Notes on a Minibinder Against a Serine Hydrolase Domain

The target was a serine hydrolase domain-containing protein from Aspergillaceae, and the chain shown may be only one domain of it. Serine hydrolases use an activated serine to cut bonds such as esters and amides. Every structure and every outcome below was computed, and none was measured in the laboratory.

Target sequence: MLPEMRPAIICLHGHGSNGAIFQYQSRKIIQVLGTRFRFLFVNSPITTPQPGVGVQPYFAEIKPYRRWHQDANTIGLFDVTPEDIDRERRLVRDNLADVIERERQNGPGVVGVMAFSQGTRVATALCLDPELGVDIKFAIMICGICPSLPLTAEPLSGTLDILSVHVQGSTDPWSSKGTRLSKEYFNQKLVSVVRFKGGHEIPAKSQDVDNIAGKIMVEYDCDSVPTAPAMISV

The binder was a minibinder of 74 residues, with three helices contributing to the interface.

Starting design: SKMSPAVYKLAMEAIAEAKKAAGADEDPADEPMQQAMVEAENHDPGGSLDDLRAKLQKKVDEFIARLAKYRARQ

Predicted structure:
């Protein structure tokens, strides 16, 4: 089985981070799930001067840092114009649309999303998008936060009937938002929660990684044609 | 590599204060919580805990002041 024929997981970094940083932070998850999926680490089109949580000191030199939206546009503390909000929203959606459509034309497409922190606000909106999210079958929401923000001028509506794995650190000060994310946007019958000893970060211990990956492989692969390991072992 | 328990505790105290000021709508606290965590991550392991506490308190005080101005305009 050629790697380029594997379905893809689109990966959305946190605030003040980027795709390269998130790829390194996720390396253990990639090692386990990479046998079945390709990982597409997408950079937000919007740069920001401030590093995010978990970036310094080890990733401080991996620039530019990027963000999906301004934090202020969720709380109204800054003079951010409606035009600026709309422009950034369109940039983000167009960027994600380019990736989604390219994968649809060149292979089995994007079937999953993995996101960290601010990236989970975007991931939820992507899954709910009636054009871009229709083929997404599962979500991995690491240290999730809410509310999610729409990718268009239209408010988000509906509940996702897809497998979702919500990864929560035991000392994460945003953990109540992660719980709220799972309850507000996802069908509770399809929600799995994986807790790990840690804060607002991507877990890397093998037990935690196996718990996350195992949920995906068991539920996604039950309808898939097995890889031909019997053909290889003969 | 990981921040010390004492540094982490100071960050959590600042975060708790920001959450309390924001009240039931926790979204206003996201920015000062992020700033507090980043400040703690940047703190030199041998550096003064009193200096870190002062930096964290300044960020929280600035947030509270901005929040009060916003609420007065509504």

In the starting model, helix 2 ran through the middle of the interface. Near its beginning, the binder's D27 and D30 formed salt bridges with the target's K177, and D27 also reached R180. Further along, M33 and Q34 lay against W174, while M37 and V38 rested on the loop containing G52 and V53. E41 hydrogen-bonded to the backbone of G54, and N42 did so with Q56.

Helix 1 supplied M12 and I15, both in nonpolar contact with P173, plus Y8 and K19, which hydrogen-bonded to the backbones of T171 and P173. From helix 3, Y70 touched G76 and L77. The site therefore combined a basic patch, a proline-tryptophan surface and two loops with nonpolar character.

Each mutant below was compared with the baseline, meaning the best design up to that point.

1. The first mutant carried the swap Y to S at position 70. It was predicted to strongly destabilize the complex, so the starting design remained the baseline. Y70, on helix 3, had rested against the target's G76 and L77. With S70, the model no longer settled on a reliable placement for the binder, so no new contacts can be read. A likely reason is that serine is too small and polar to replace the broad aromatic surface of tyrosine.

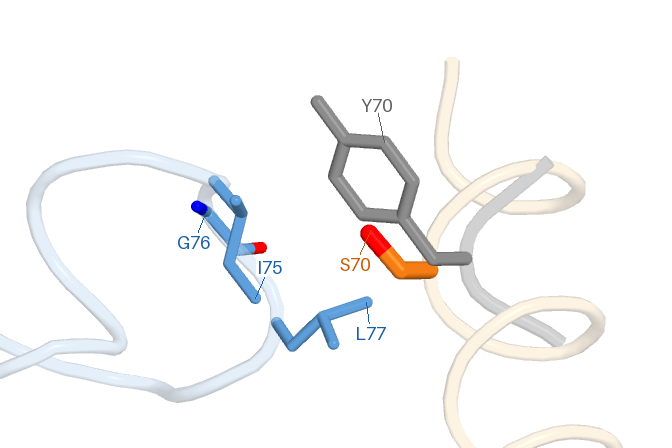
Y70S, with the variant laid onto the earlier design's pose, near target residues I75, G76 and L77; the old side chain is gray, the new one orange and the target's residues blue. These views use one predicted model apiece and draw its polar contacts as dashes; a bond that most other predictions lack is treated as absent in the text.

2. The next mutant had E to T at position 31, on helix 2. The swap was predicted to destabilize the complex strongly, and the baseline did not change. E31 had used its side chain to touch the target's F78. The T31 model gave no trustworthy binding arrangement. Threonine is shorter than glutamate and carries no charge; the loss of reach toward F78 may have contributed, though the model cannot confirm it.

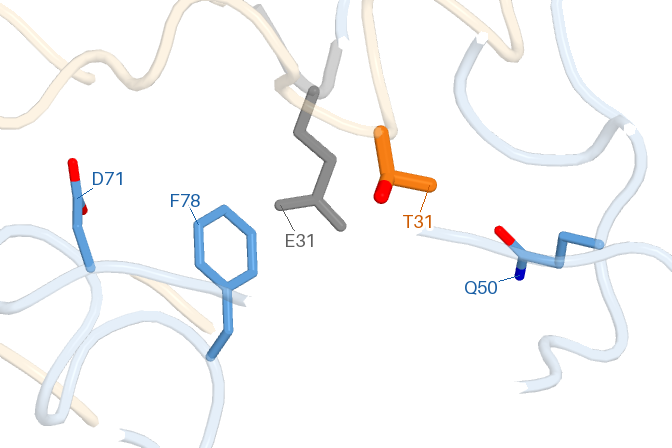
E31T, shown with target residues Q50, D71 and F78.

3. Here the swap was V to K at position 38. A strong destabilization of the complex was predicted, and the mutant was set aside. V38 sat on helix 2 against the target's G52 and V53, a small nonpolar contact. K38 left the model without a dependable pose. The probable problem is that a long, charged side chain suits this nonpolar spot poorly.

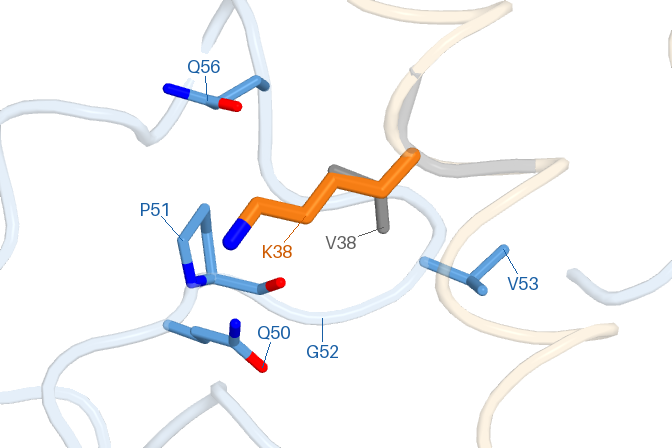
V38K, with the variant laid onto the earlier design's pose, near target residues Q50, P51, G52, V53 and Q56.

4. This mutant replaced P with A at position 28, near the start of helix 2. It was predicted to strongly stabilize the complex and became the new baseline. Neither P28 nor A28 made a steady contact with the target, so the benefit did not come from a direct contact at this position. Elsewhere, the binder's E26 gained a salt bridge with R180 and Y8 came to rest against T171, while M37 lost its contact with V53. Alanine generally fits within a helix more easily than proline, so a better-formed helix 2 is a plausible, unproven explanation.

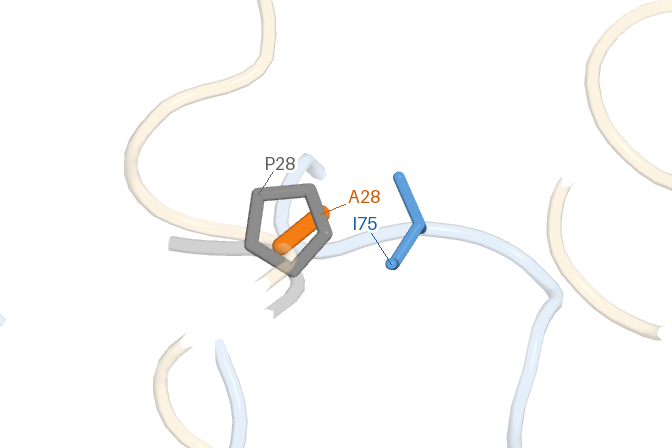
P28A, shown with target residue I75.

5. On the P28A baseline, E was changed to A at position 41. The complex was predicted to be strongly destabilized, and the baseline stayed in place. E41, on helix 2, had touched the target's V53 and hydrogen-bonded through its side chain to the backbone of G54. A41 cannot make that side-chain hydrogen bond, and the model found no reliable pose. Loss of this polar link is the simplest inference.

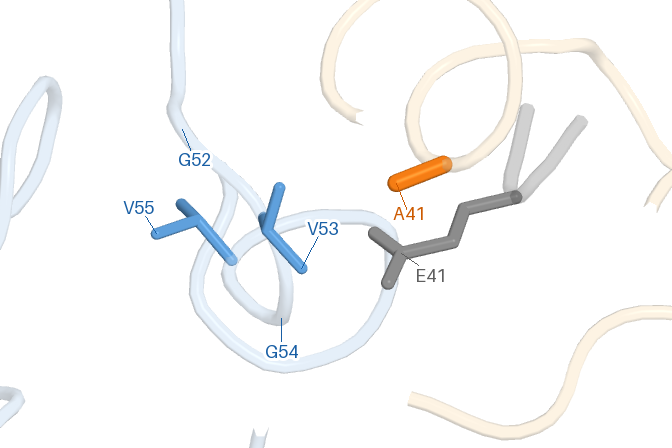
E41A, shown with target residues G52, V53, G54 and V55.

6. The swap in this mutant was D to L at position 27. It, too, was predicted to destabilize the complex strongly, and it was not carried forward. In the baseline, D27 lay against the target's P147 and formed salt bridges with K177 and R180. Leucine has no charge with which to answer those two basic residues, which probably explains much of the loss. No dependable arrangement emerged for L27.

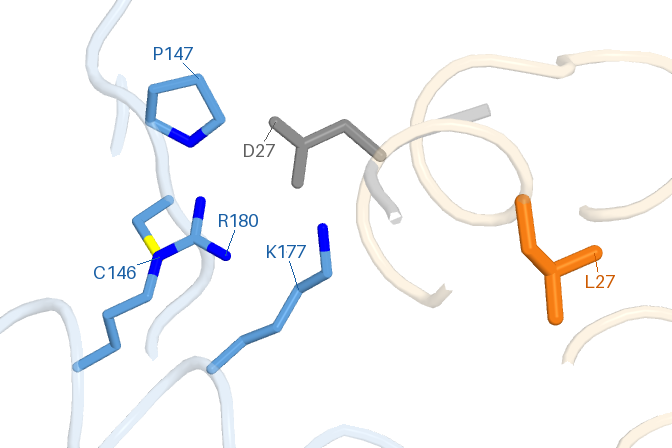
D27L, with the variant laid onto the earlier design's pose, near target residues C146, P147, K177 and R180.

7. At position 2, in the loop before helix 1, K was swapped for Y. The predicted stability of the complex was essentially unchanged, and the baseline was kept. Neither K2 nor Y2 held a steady contact with the target. That fits a position at the margin of the interface, where even a large change in side-chain character had little predicted effect.

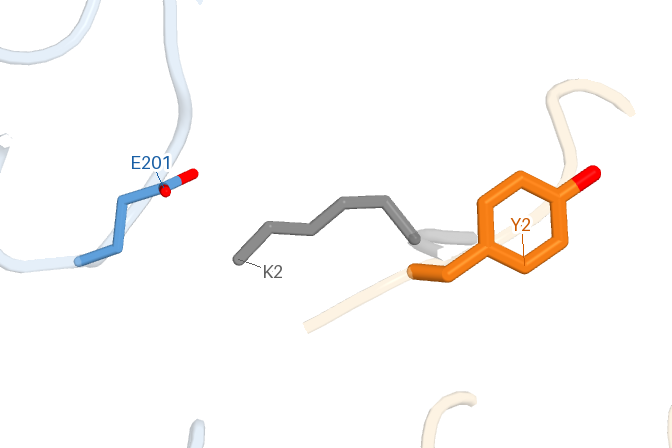
K2Y, shown with target residue E201.

8. Position 31 was tested again, this time with E to D. The mutant was predicted to destabilize the complex, though less severely than the largest losses, and the baseline stood. D31 gave up the contact with F78 and moved toward the target's D71, also hydrogen-bonding to the backbone of A72. Both D and the earlier T are shorter than E, so reach may matter here; for D31, the nearby like charge of D71 is a further possible penalty. Contacts also shifted elsewhere, including the loss of Y8 against T171, so the cause is not isolated.

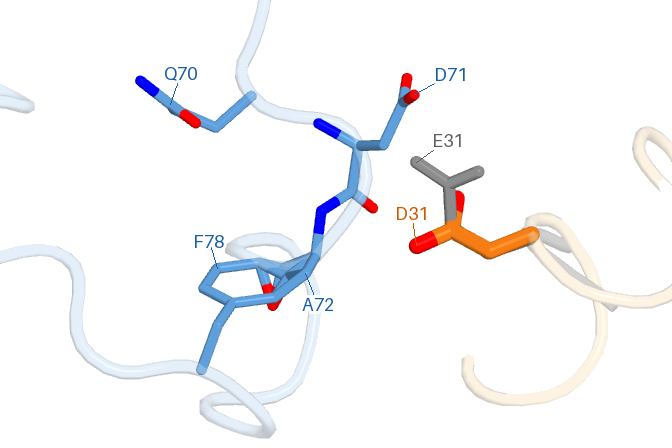
E31D, shown with target residues Q70, D71, A72 and F78.

9. The swap V to Q was made at position 38. This was predicted to destabilize the complex, again short of the most severe losses, and the mutant was not adopted. Q38 gained a hydrogen bond to the backbone of the target's P51 but lost the contact that V38 had made with G52 and V53. Together with V38K, this suggests that the spot favors a compact nonpolar side chain, and that one new hydrogen bond did not compensate for losing it.

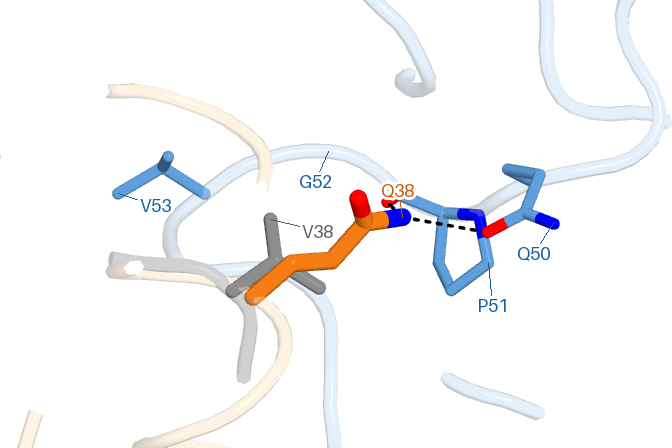
V38Q, shown with target residues Q50, P51, G52 and V53.

10. In this mutant, M gave way to W at position 33. The prediction was strong destabilization of the complex, leaving the baseline as it was. M33 had rested against both P173 and W174 of the target. W33 kept W174 and added K177, but lost P173, and the neighboring D30 lost its hydrogen bond to W174. The larger, more rigid tryptophan may have fitted the space poorly, despite being nonpolar.

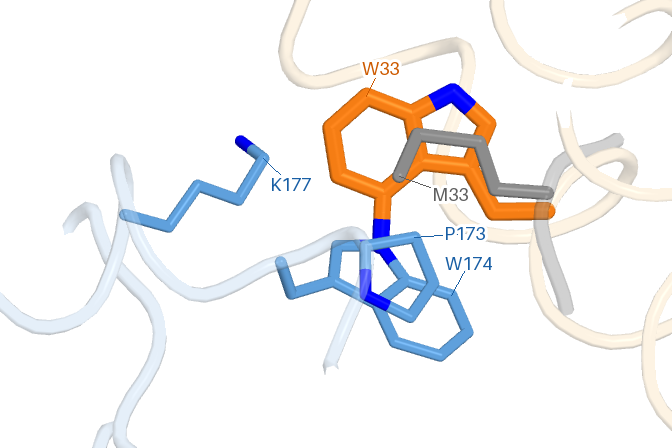
M33W, shown with target residues P173, W174 and K177.

11. On helix 3, R was swapped for I at position 66. The complex was predicted to be about as stable as before, so the baseline was retained. R66 had touched the target's L77, whereas I66 touched F78. Y70 exchanged G76 for F78, and E31 lost its own F78 contact. One nonpolar contact seems to have stood in for another. The result also cautions against treating the E31 contact with F78 as indispensable.

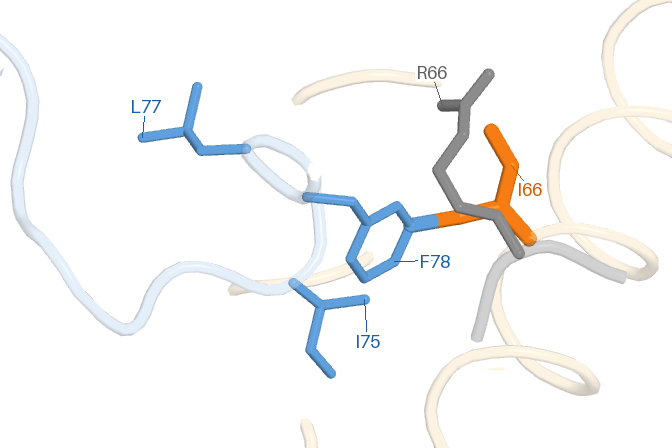
R66I, shown with target residues I75, L77 and F78.

12. The swap N to A was introduced at position 42, late in helix 2. It was predicted to stabilize the complex, and the mutant became the new baseline, now carrying both P28A and N42A. N42 had hydrogen-bonded to the target's Q56 and lain against it; A42 made only slight contact there. M37 regained V53, while Y8 lost its contact with the side of T171. The lost hydrogen bond makes the gain hard to explain from contacts alone. Perhaps it had not repaid the cost of placing a polar side chain there.

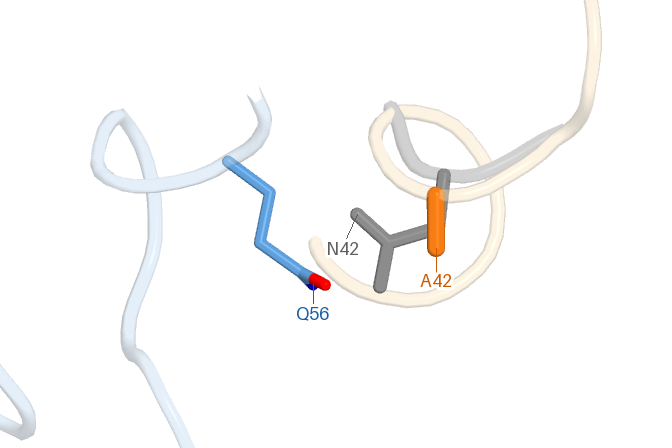
N42A, shown with target residue Q56.

13. At position 8, on helix 1, Y became R. The mutant was predicted to leave the stability of the complex nearly unaltered, and the baseline remained. Y8 had hydrogen-bonded through its side chain to the backbone of the target's T171, and R8 made no steady contact. That hydrogen bond therefore appears to have contributed little to the predicted binding.

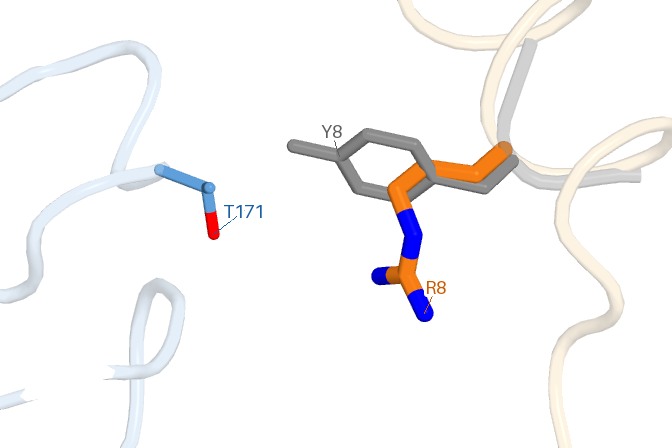
Y8R, shown with target residue T171.

14. Position 66 was revisited with R to K. No meaningful change in the stability of the complex was predicted, and the swap was not carried forward. R66 had only grazed F78 in this baseline, while K66 touched both L77 and F78. The added contact brought no clear benefit. With R, K and I all performing similarly, this position looks tolerant.

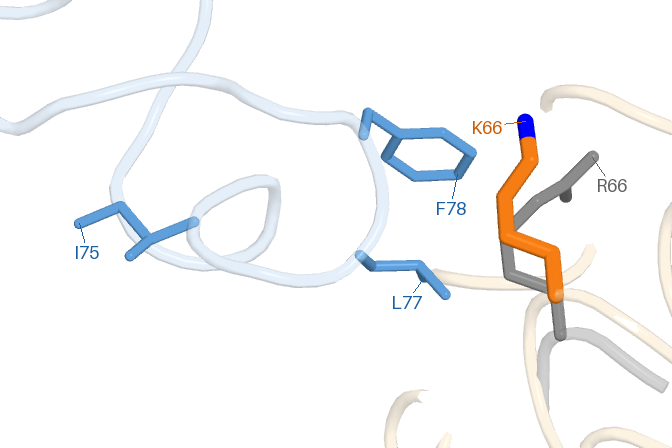
R66K, shown with target residues I75, L77 and F78.

15. I was replaced by D at position 15, on helix 1. The swap was predicted to destabilize the complex strongly, so the baseline held. I15 had made a nonpolar contact with the target's P173; D15 only brushed W174. E26 also lost its salt bridge with R180, and D30 its hydrogen bond to W174. A charged side chain is a poor match for a proline surface, which is the likely starting point of the damage.

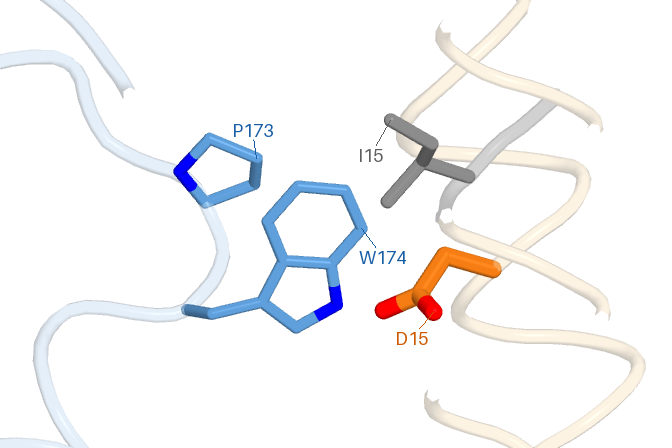
I15D, shown with target residues P173 and W174.

16. The swap at position 37 was M to T. Strong destabilization of the complex was predicted, and the mutant was left behind. M37, on helix 2, had bridged the target's V53 and W174 with its long nonpolar side chain. Threonine is shorter and more polar, so it probably could not cover both. The model gave no firm pose for T37.

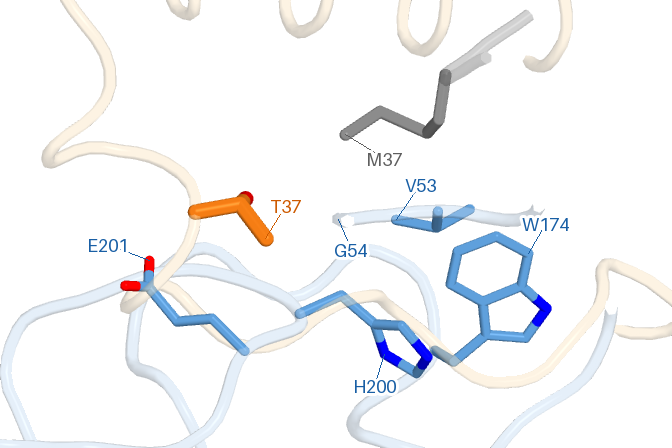
M37T, with the variant laid onto the earlier design's pose, near target residues V53, G54, W174, H200 and E201.

17. Position 41 was tried again with E to K. This mutant, like E41A, was predicted to strongly destabilize the complex, and the baseline was unchanged. K41 lost both the contact with V53 and the hydrogen bond to the backbone of G54, retaining only faint contact with G54 and E201. L67 gained a contact with L77, but that did not rescue the design. Both replacements lacked glutamate's acidic group, which appears to suit this position.

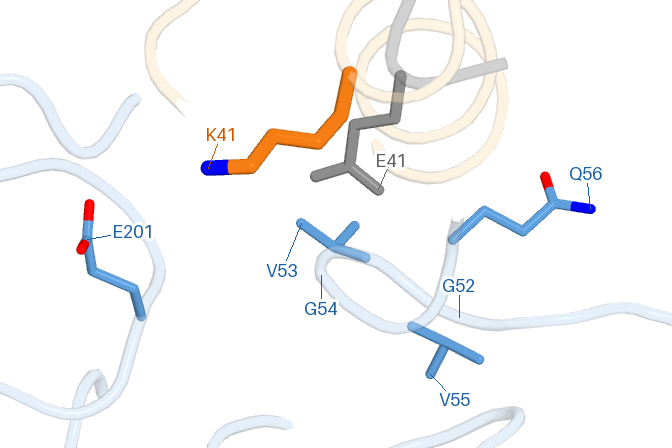
E41K, shown with target residues G52, V53, G54, V55, Q56 and E201.

18. Finally, D was swapped for S at position 27. The complex was predicted to be destabilized, though less drastically than with leucine, and the baseline was kept. S27 lost the salt bridges to K177 and R180 and made only weak contact with P147 and K177. D30 also lost part of its contact with K177. Serine is polar but uncharged, so both results at this position are consistent with a need for negative charge.

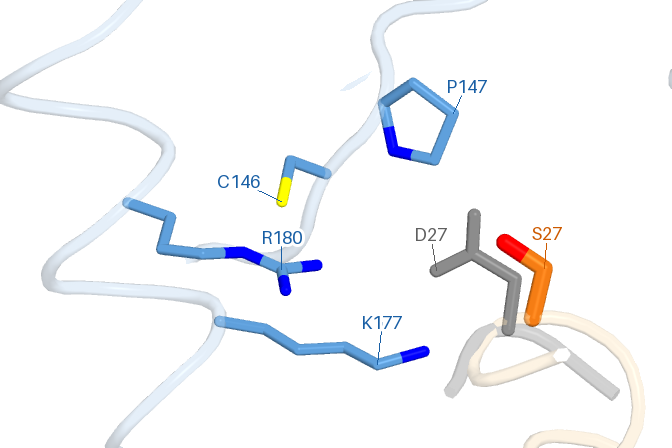
D27S, shown with target residues C146, P147, K177 and R180.

The overall best design was therefore the starting sequence with P28A and N42A. It was predicted to be far more stable in complex with the target than the start, and its modelled interface was confident.

Final design: SKMSPAVYKLAMEAIAEAKKAAGADEDAADEPMQQAMVEAEAHDPGGSLDDLRAKLQKKVDEFIARLAKYRARQ

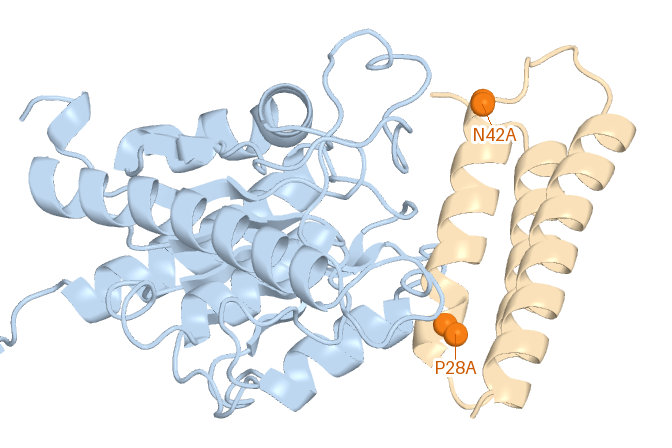
The whole final complex, with the target pale blue, the binder pale orange and the side chains that differ from the start shown as orange spheres.

What this target wants from a binder

The predictions favor a helix that presents acidic side chains to the basic patch at K177 and R180. D27 had the clearest support, since both L and S were worse there. D30 and E26 made similar charged contacts but were never swapped themselves, so their individual value remains untested.

Around P173, W174 and V53, the predictions favor nonpolar side chains of suitable size: I at position 15, and M at positions 33 and 37. A charge at 15, a bulky W at 33 and a short, polar T at 37 were all strongly unfavorable. Position 38, beside G52 and V53, favored V over K or Q. At 41, E was preferred to A or K, probably for its link to the backbone of G54.

Y70 is worth keeping beside the 75 to 78 loop, although only S was tested against it. E31 was preferred to D or T, but the reason is less certain. Positions 2, 8 and 66 tolerated the swaps tried and offer room for other design goals.

The two favorable swaps, P28A and N42A, both placed alanine in helix 2 without adding a direct contact at the swapped position. The predictions thus favor attention to the helix itself, as well as caution about polar contacts that look useful but may contribute little. Above all, they advise against removing the acidic groups at 27 and 41, or putting charge into the nonpolar contacts at 15 and 38.